# Editing a nanobody against UPF0235 protein ENP62_00540

The target is UPF0235 protein ENP62_00540, from Bacteria candidate phyla.

Target sequence: MVRVRVRVKPGSAKNQVVRNPDGSLTVAVREPPVEGRANRAAAEMLATFFRVPKSAVRLVAGARSRQKVYDIGV

Starting nanobody: QVQLAESGGGLVQPGGSLRLSCSASGGTFDFPSLGWYRQAPGKQRELVASIVDLGGDITNYADSVKGRFTISRDNVEKRVYLEMNNLKPEDTAVYYCNALKDLTDYWGQGTQVTVSS

Predicted structure:
Amino acid sequence: MVRVRVRVKPGSAKNQVVRNPDGSLTVAVREPPVEGRANRAAAEMLATFFRVPKSAVRLVAGARSRQKVYDIGV
Amino acid sequence: QVQLAESGGGLVQPGGSLRLSCSASGGTFDFPSLGWYRQAPGKQRELVASIVDLGGDITNYADSVKGRFTISRDNVEKRVYLEMNNLKPEDTAVYYCNALKDLTDYWGQGTQVTVSS
Repeated sequence: MVRVRVRVKPGSAKNQVVRNPDGSLTVAVREPPVEGRANRAAAEMLATFFRVPKSAVRLVAGARSRQKVYDIGV
Repeated sequence: QVQLAESGGGLVQPGGSLRLSCSASGGTFDFPSLGWYRQAPGKQRELVASIVDLGGDITNYADSVKGRFTISRDNVEKRVYLEMNNLKPEDTAVYYCNALKDLTDYWGQGTQVTVSS
């Protein structure tokens, strides 16, 4: 299991996962920041990036923040 | 365009070892997510091992290969490896190198691994 700091950027022109110099990730999603759409898209993108099922991606902090912490079940 | 090429496959007896190698060309070698997949006849392609670079390597393995297979990368030589030990007949498949960049998968043509007496 690995704990990763993630910055979610909603309403982006494209879906993208970018490594930040401090070891965190920026997750840009096309979905708007409404009704949990951006959060669901970010979780799916993290699952793809780490090659894990979506169930292995668990939000552990920052539910109402663009600065989030996830546990990844590797 | 990015091109991946696998090598190192072959025929081996149960309990044997092989090392697969994958090289990338046709672009910048900066793939944060790399992996090996395999496909046996009549089955769906499955993840074998993945490696993600976040300042250190984060690896993931299929349960069936844990403790027997090791994924590694060499950014200077632009290669990814799969060291396969204690091979079993169930490991028989075509093995594919994979790179993920901008959420787009890039695949090699595959290398055959056959484990048989």

The site combines a helical stretch of the target (Met45, Thr48, Phe49, Phe50), strand residues (including Val4, Val17, Arg19 and Leu25) and loop residues (Lys14, Arg51, Val74). All structures and binding effects here are predicted, and none is measured.

Numbering is sequential along each chain and follows no antibody scheme. Every edit is to the nanobody, whose binding loops are CDR1, CDR2 and CDR3. Each trial starts from, and is compared with, the best design so far, called the template.

## Trial 1

Problem: What do Leu34→Met in CDR1, and Lys101→Glu and Asp105→Glu in CDR3, do together?

Solution: The variant is expected to be a stronger binder and becomes the template. The pose shifts, and Met34 gains a backbone hydrogen bond to target Arg51, as does binder Asn98. Binder Asp102 forms a salt bridge with target Lys14, and binder Leu103 meets target Val17. Neither new glutamate keeps a lasting contact, and no single edit can be credited.

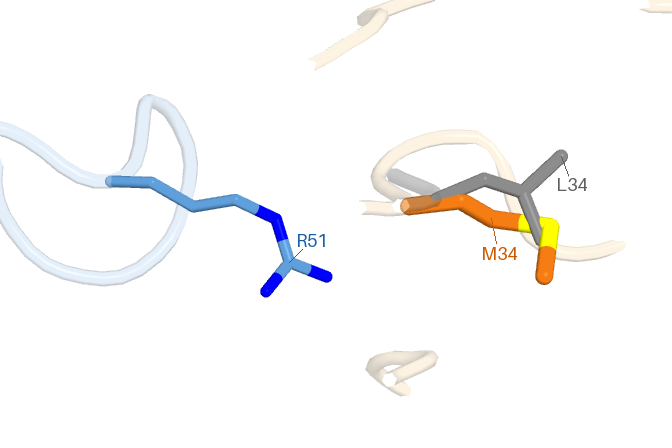
Leu34→Met beside target Arg51, with the old side chain gray, the new one orange and target residues blue. Dashes in these pictures mark polar contacts in a single prediction; the text goes by what most predictions agree on, which may be fewer bonds.

## Trial 2

Problem: How does Leu54→Met in CDR2 fare?

Solution: Predicted binding is about the same, so the template stays. Leucine rests against target Val4, Arg19, Leu25 and Phe50, while methionine keeps only the last two. A flexible hydrophobic side chain of similar size seems an adequate substitute.

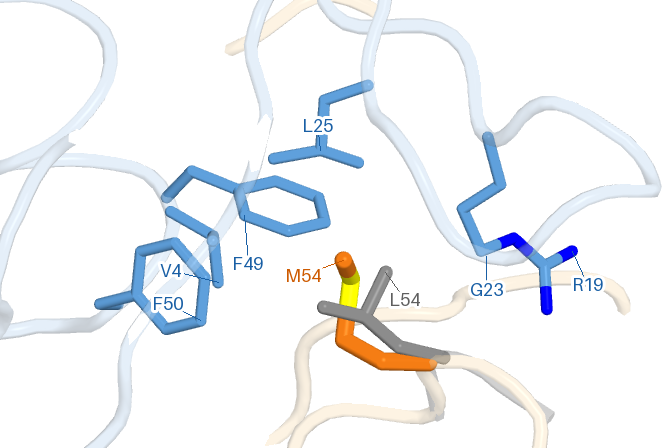
Leu54→Met among target Val4, Arg19, Leu25 and Phe50.

## Trial 3

Problem: What follows from Ser33→Tyr in CDR1 with Asp53→Thr in CDR2?

Solution: This is a much poorer predicted binder, with no reliable placement on the target. In the template, Ser33 hydrogen-bonds to target Arg51 and the backbone of Phe49, and Asp53 pairs with target Arg19. Tyrosine may crowd the first spot, and threonine removes the charge from the second.

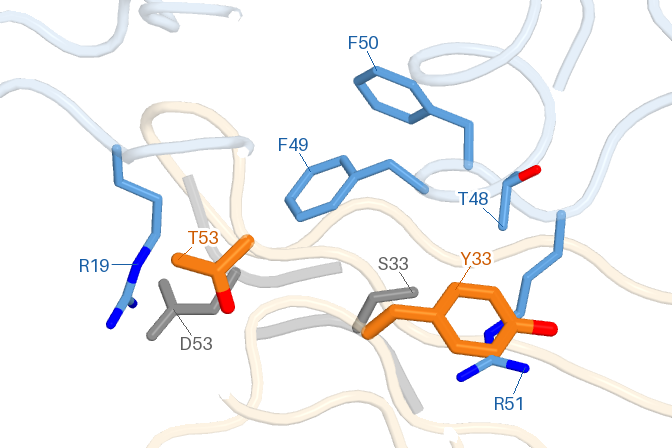
Ser33→Tyr and Asp53→Thr, laid onto the template's pose, near target Arg19, Phe49 and Arg51.

## Trial 4

Problem: How do Ser33→Trp, Asp53→Gln and, in CDR3, Asn98→Asp fare together?

Solution: The result is expected to be a much weaker binder, and its position is uncertain. Ser33 and Asn98 both hydrogen-bond to target Arg51 in the template, so two of its partners change along with the salt bridge to Arg19. Tryptophan's bulk is a plausible but unisolated cause.

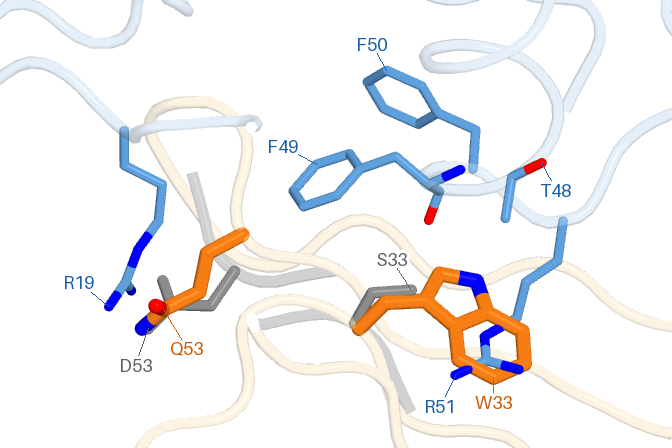
Ser33→Trp and Asp53→Gln, laid onto the template's pose, near target Arg19, Phe49 and Arg51.

## Trial 5

Problem: What happens with Ser33→Asp and, in CDR3, Asp102→Glu?

Solution: The pair gives a much poorer predicted binder, with no dependable pose. Aspartate may suit the backbone carbonyl of target Phe49 badly, since it normally cannot donate a hydrogen bond as serine does. Glutamate keeps the charge that pairs with target Lys14 but changes its reach. Either could be responsible.

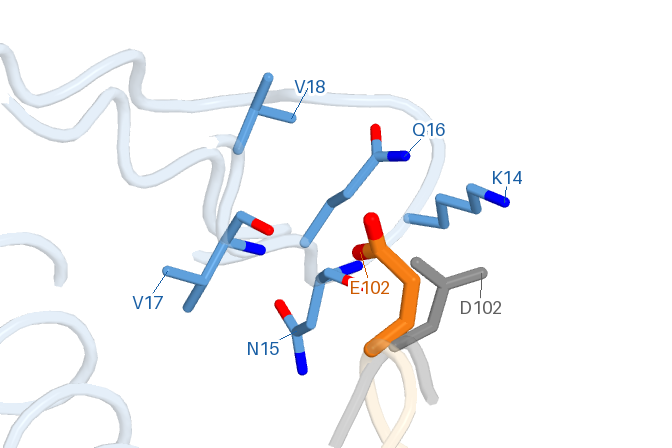
Asp102→Glu, laid onto the template's pose, near target Lys14 and Gln16.

## Trial 6

Problem: What does Asp53→Gln do alone?

Solution: It makes a better predicted binder and is carried forward. The salt bridge to target Arg19 becomes a hydrogen bond, while binder Leu54 trades target Phe50 for Gly23. Reach may matter more than charge here, since glutamine is one carbon longer. The loss in trial 4 therefore probably involves its other edits.

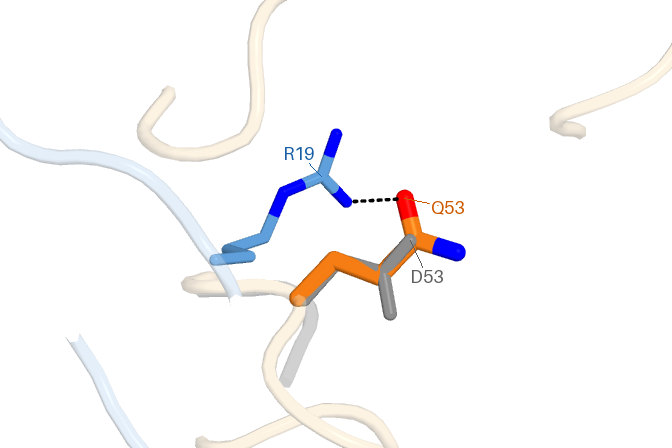
Asp53→Gln beside target Arg19.

## Trial 7

Problem: What is the effect of Leu100→Lys in CDR3?

Solution: The variant is expected to be a much weaker binder and cannot be placed reliably. Leucine lies against target Thr48 and Arg51. Lysine probably fails by bringing a positive charge to a nonpolar contact beside an arginine.

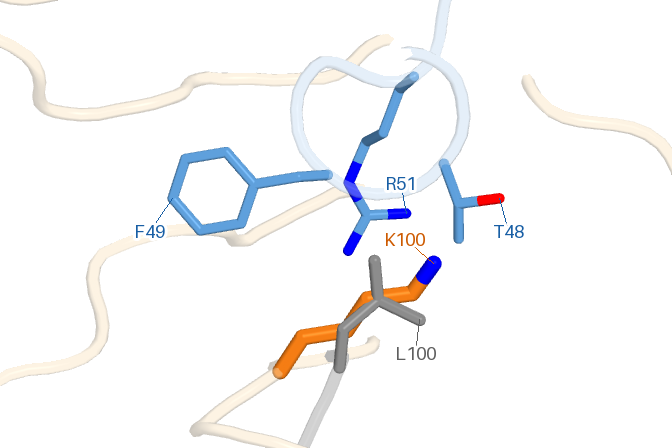
Leu100→Lys near target Thr48, Phe49 and Arg51.

## Trial 8

Problem: What comes of Asp30→Trp in CDR1 with Leu100→Phe and Leu103→Ile in CDR3?

Solution: A much poorer predicted binder results, with its pose in doubt. Tryptophan cannot make Asp30's salt bridge to target Arg19. The other edits stay hydrophobic but reshape side chains that meet target Thr48, Arg51 and Met45. Their separate effects are unknown.

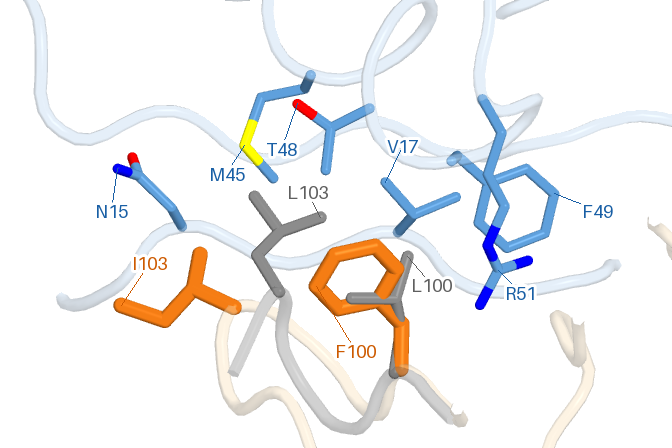
Leu100→Phe and Leu103→Ile near target Met45, Thr48 and Arg51.

## Trial 9

Problem: How does the design respond to Ser33→Met, Leu54→Asn and Asp102→Tyr?

Solution: It is expected to be a much weaker binder, and no trustworthy pose emerges. The edits remove the hydroxyl beside target Phe49, put a polar group against Val4 and Leu25, and take away the charge facing Lys14. Every Ser33 replacement so far accompanies a large loss, though always alongside other edits.

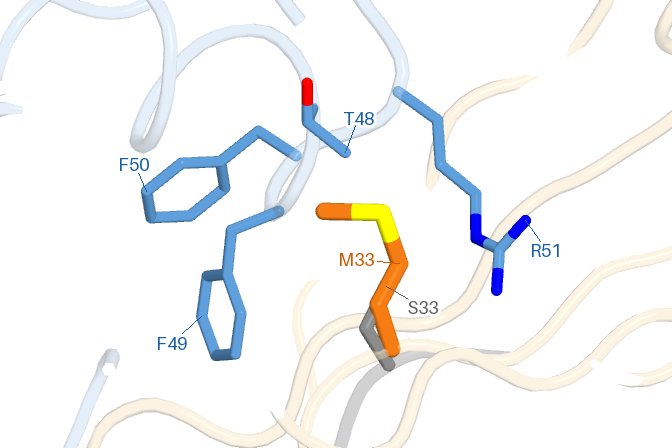
Ser33→Met, laid onto the template's pose, near target Phe49 and Arg51.

## Trial 10

Problem: What does Leu54→Trp do?

Solution: Tryptophan yields a much poorer predicted binder with no settled position. Leucine fits among target Val4, Arg19, Gly23 and Leu25, a space that probably cannot take a rigid double ring.

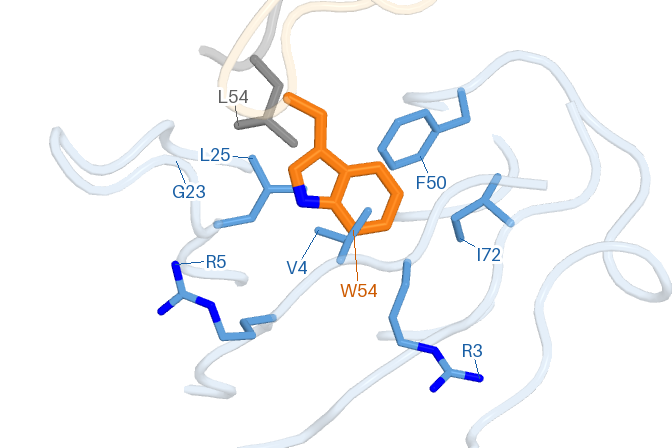
Leu54→Trp, laid onto the template's pose, near target Val4, Gly23 and Leu25.

## Trial 11

Problem: And what about Leu54→Phe?

Solution: This variant is also expected to be a much weaker binder. The ring gains target Ser24 and Phe50 and loses Arg19, so the contacts alone do not explain the drop. Since methionine is tolerated, the spot seems to prefer aliphatic shapes to flat rings.

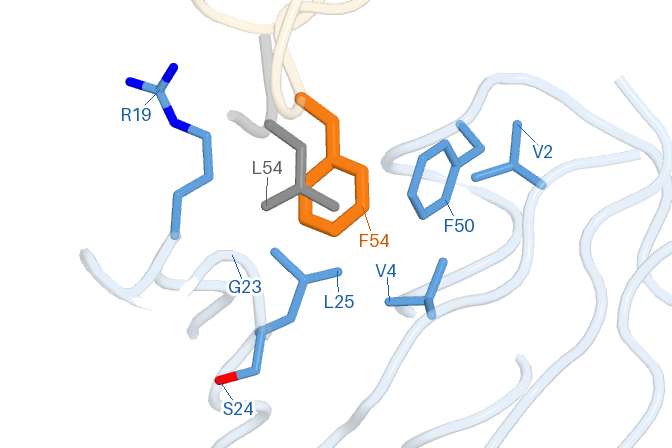
Leu54→Phe among target Val4, Ser24, Leu25 and Phe50.

## Trial 12

Problem: What do Phe31→Asn in CDR1 and Gln53→Glu in CDR2 do together?

Solution: They give a better predicted binder, which becomes the template. Glu53 restores the salt bridge to target Arg19 while keeping glutamine's length, and binder Leu100 gains contact with target Phe49. Position 31 has no lasting contact before or after. The salt bridge is a plausible cause, but the edits are not separated.

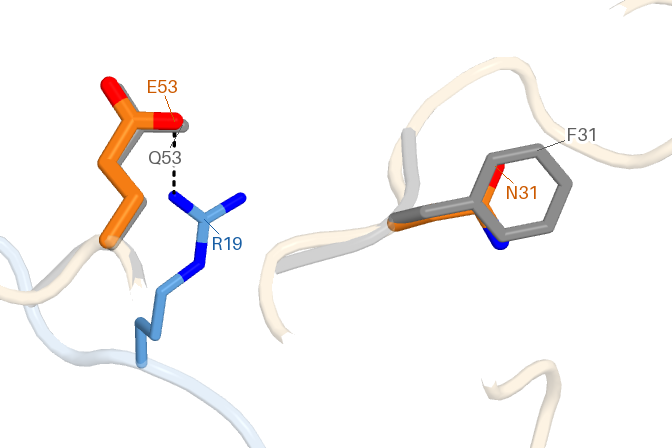
Gln53→Glu and Phe31→Asn, with target Arg19.

## Trial 13

Problem: How does Asp30→Trp fare with Val52→Phe in CDR2?

Solution: The combination is expected to be a much weaker binder. Trp30 only grazes target Arg19, where aspartate forms a salt bridge. Phe52 meets target Phe49 and Phe50 just as valine does, so its added bulk brings no new partner.

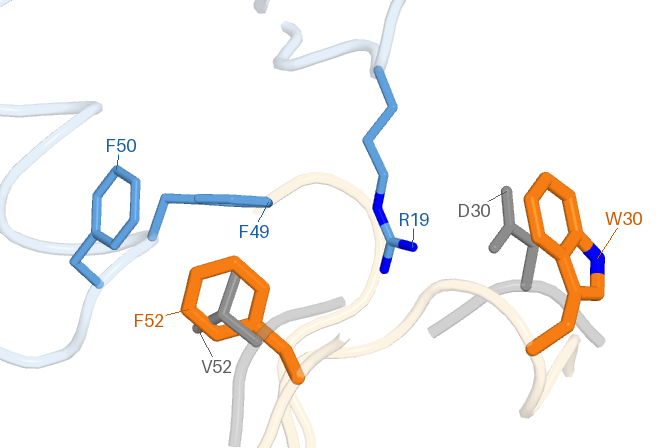
Val52→Phe and Asp30→Trp near target Arg19, Phe49 and Phe50.

## Trial 14

Problem: What is the effect of Asp30→Ser alone?

Solution: Serine makes a poorer predicted binder, though the loss is smaller than in the previous trial. A hydrogen bond replaces the salt bridge to target Arg19, suggesting that the negative charge itself helps at position 30.

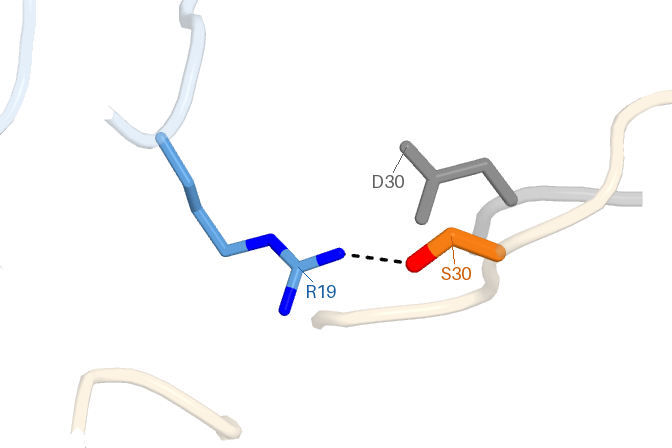
Asp30→Ser beside target Arg19.

## Trial 15

Problem: What follows from Ser50→Thr in CDR2 with Asp102→Gly?

Solution: This is a much poorer predicted binder. Thr50 still touches target Arg51, but glycine gives up the salt bridge to Lys14. Binder Tyr37 loses its hydrogen bond to Arg51, and binder Ser33 and Ile58 lose packing contacts. New contacts elsewhere, including backbone hydrogen bonds to Arg19 and Arg51, apparently do not compensate. Either edit may contribute.

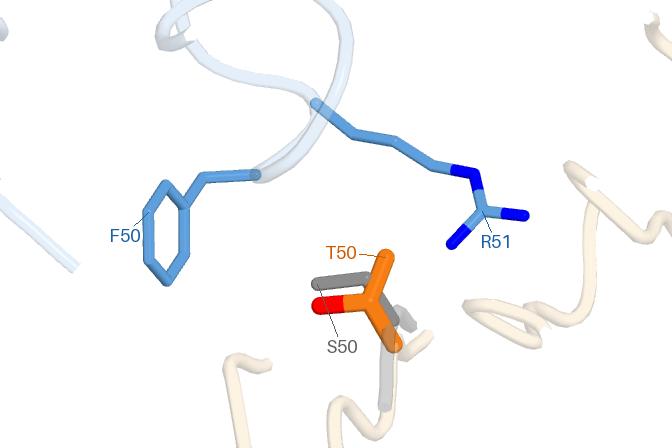
Ser50→Thr near target Phe50 and Arg51.

## Trial 16

Problem: What does Pro32→Gln in CDR1 do?

Solution: The design is expected to be a much weaker binder. Proline sits against target Arg19 and Phe49, whereas glutamine holds no lasting contact. Despite some gains nearby, binder Leu100 also loses Phe49. Proline probably supplies both a compact nonpolar surface and loop stiffness.

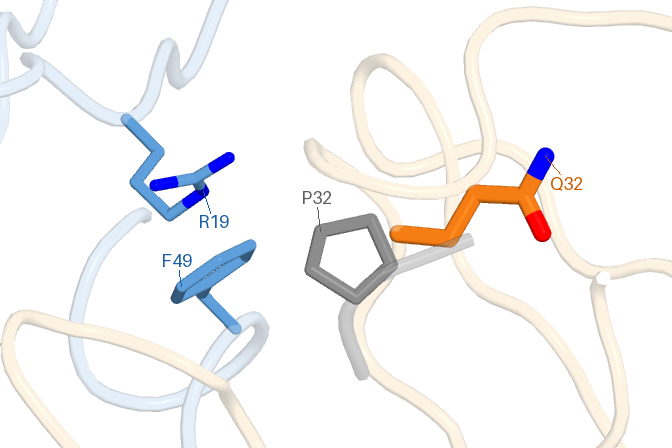
Pro32→Gln near target Arg19 and Phe49.

## Trial 17

Problem: What happens with Leu103→Val in CDR3?

Solution: Valine gives a much poorer predicted binder. It only brushes target Val17 and Met45, which leucine contacts firmly, and binder Asp102 loses its salt bridge to target Lys14. The shorter side chain may leave the loop poorly anchored.

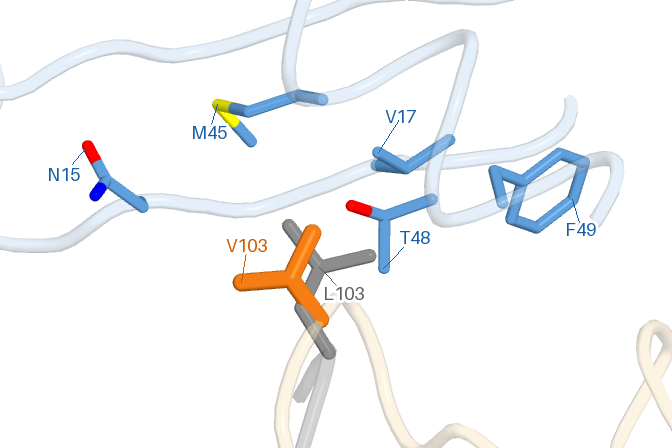
Leu103→Val near target Val17 and Met45.

## The resulting design

The best design is the template from trial 12, carrying Phe31→Asn, Leu34→Met, Asp53→Glu, Lys101→Glu and Asp105→Glu. It is expected to be a much stronger binder than the start, and its interface is predicted with confidence.

Final nanobody: QVQLAESGGGLVQPGGSLRLSCSASGGTFDNPSMGWYRQAPGKQRELVASIVELGGDITNYADSVKGRFTISRDNVEKRVYLEMNNLKPEDTAVYYCNALEDLTEYWGQGTQVTVSS

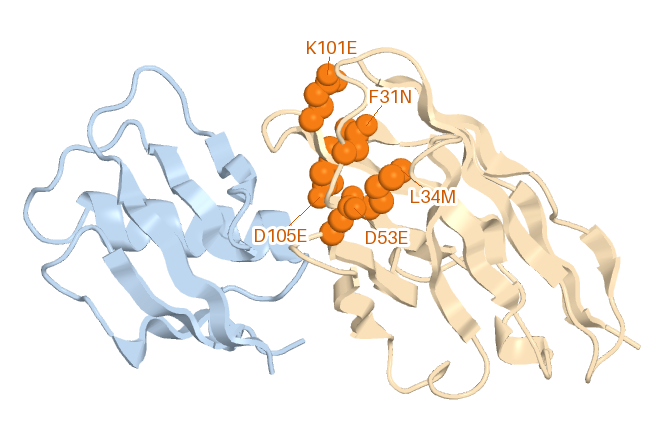
The whole final complex, with the target pale blue, the binder pale orange and side chains that differ from the start as orange spheres.

## What this target wants

The predictions favor acidic partners for the target's basic residues: Asp30 and the longer Glu53 for Arg19, and Asp102 for Lys14. Target Arg51 is held by hydrogen bonds from binder Ser33, Tyr37 and Asn98. The evidence for keeping Ser33 and Asp102 comes only from combined edits.

They also favor moderately sized nonpolar side chains: binder Pro32 and Val52 against target Phe49, Leu54 against Val4 and Leu25, Leu100 against Thr48 and Phe49, and Leu103 against Val17 and Met45. They disfavor aromatic rings at position 54, lysine at 100, shortening at 103, glutamine in place of Pro32, and loss of the charge at 30.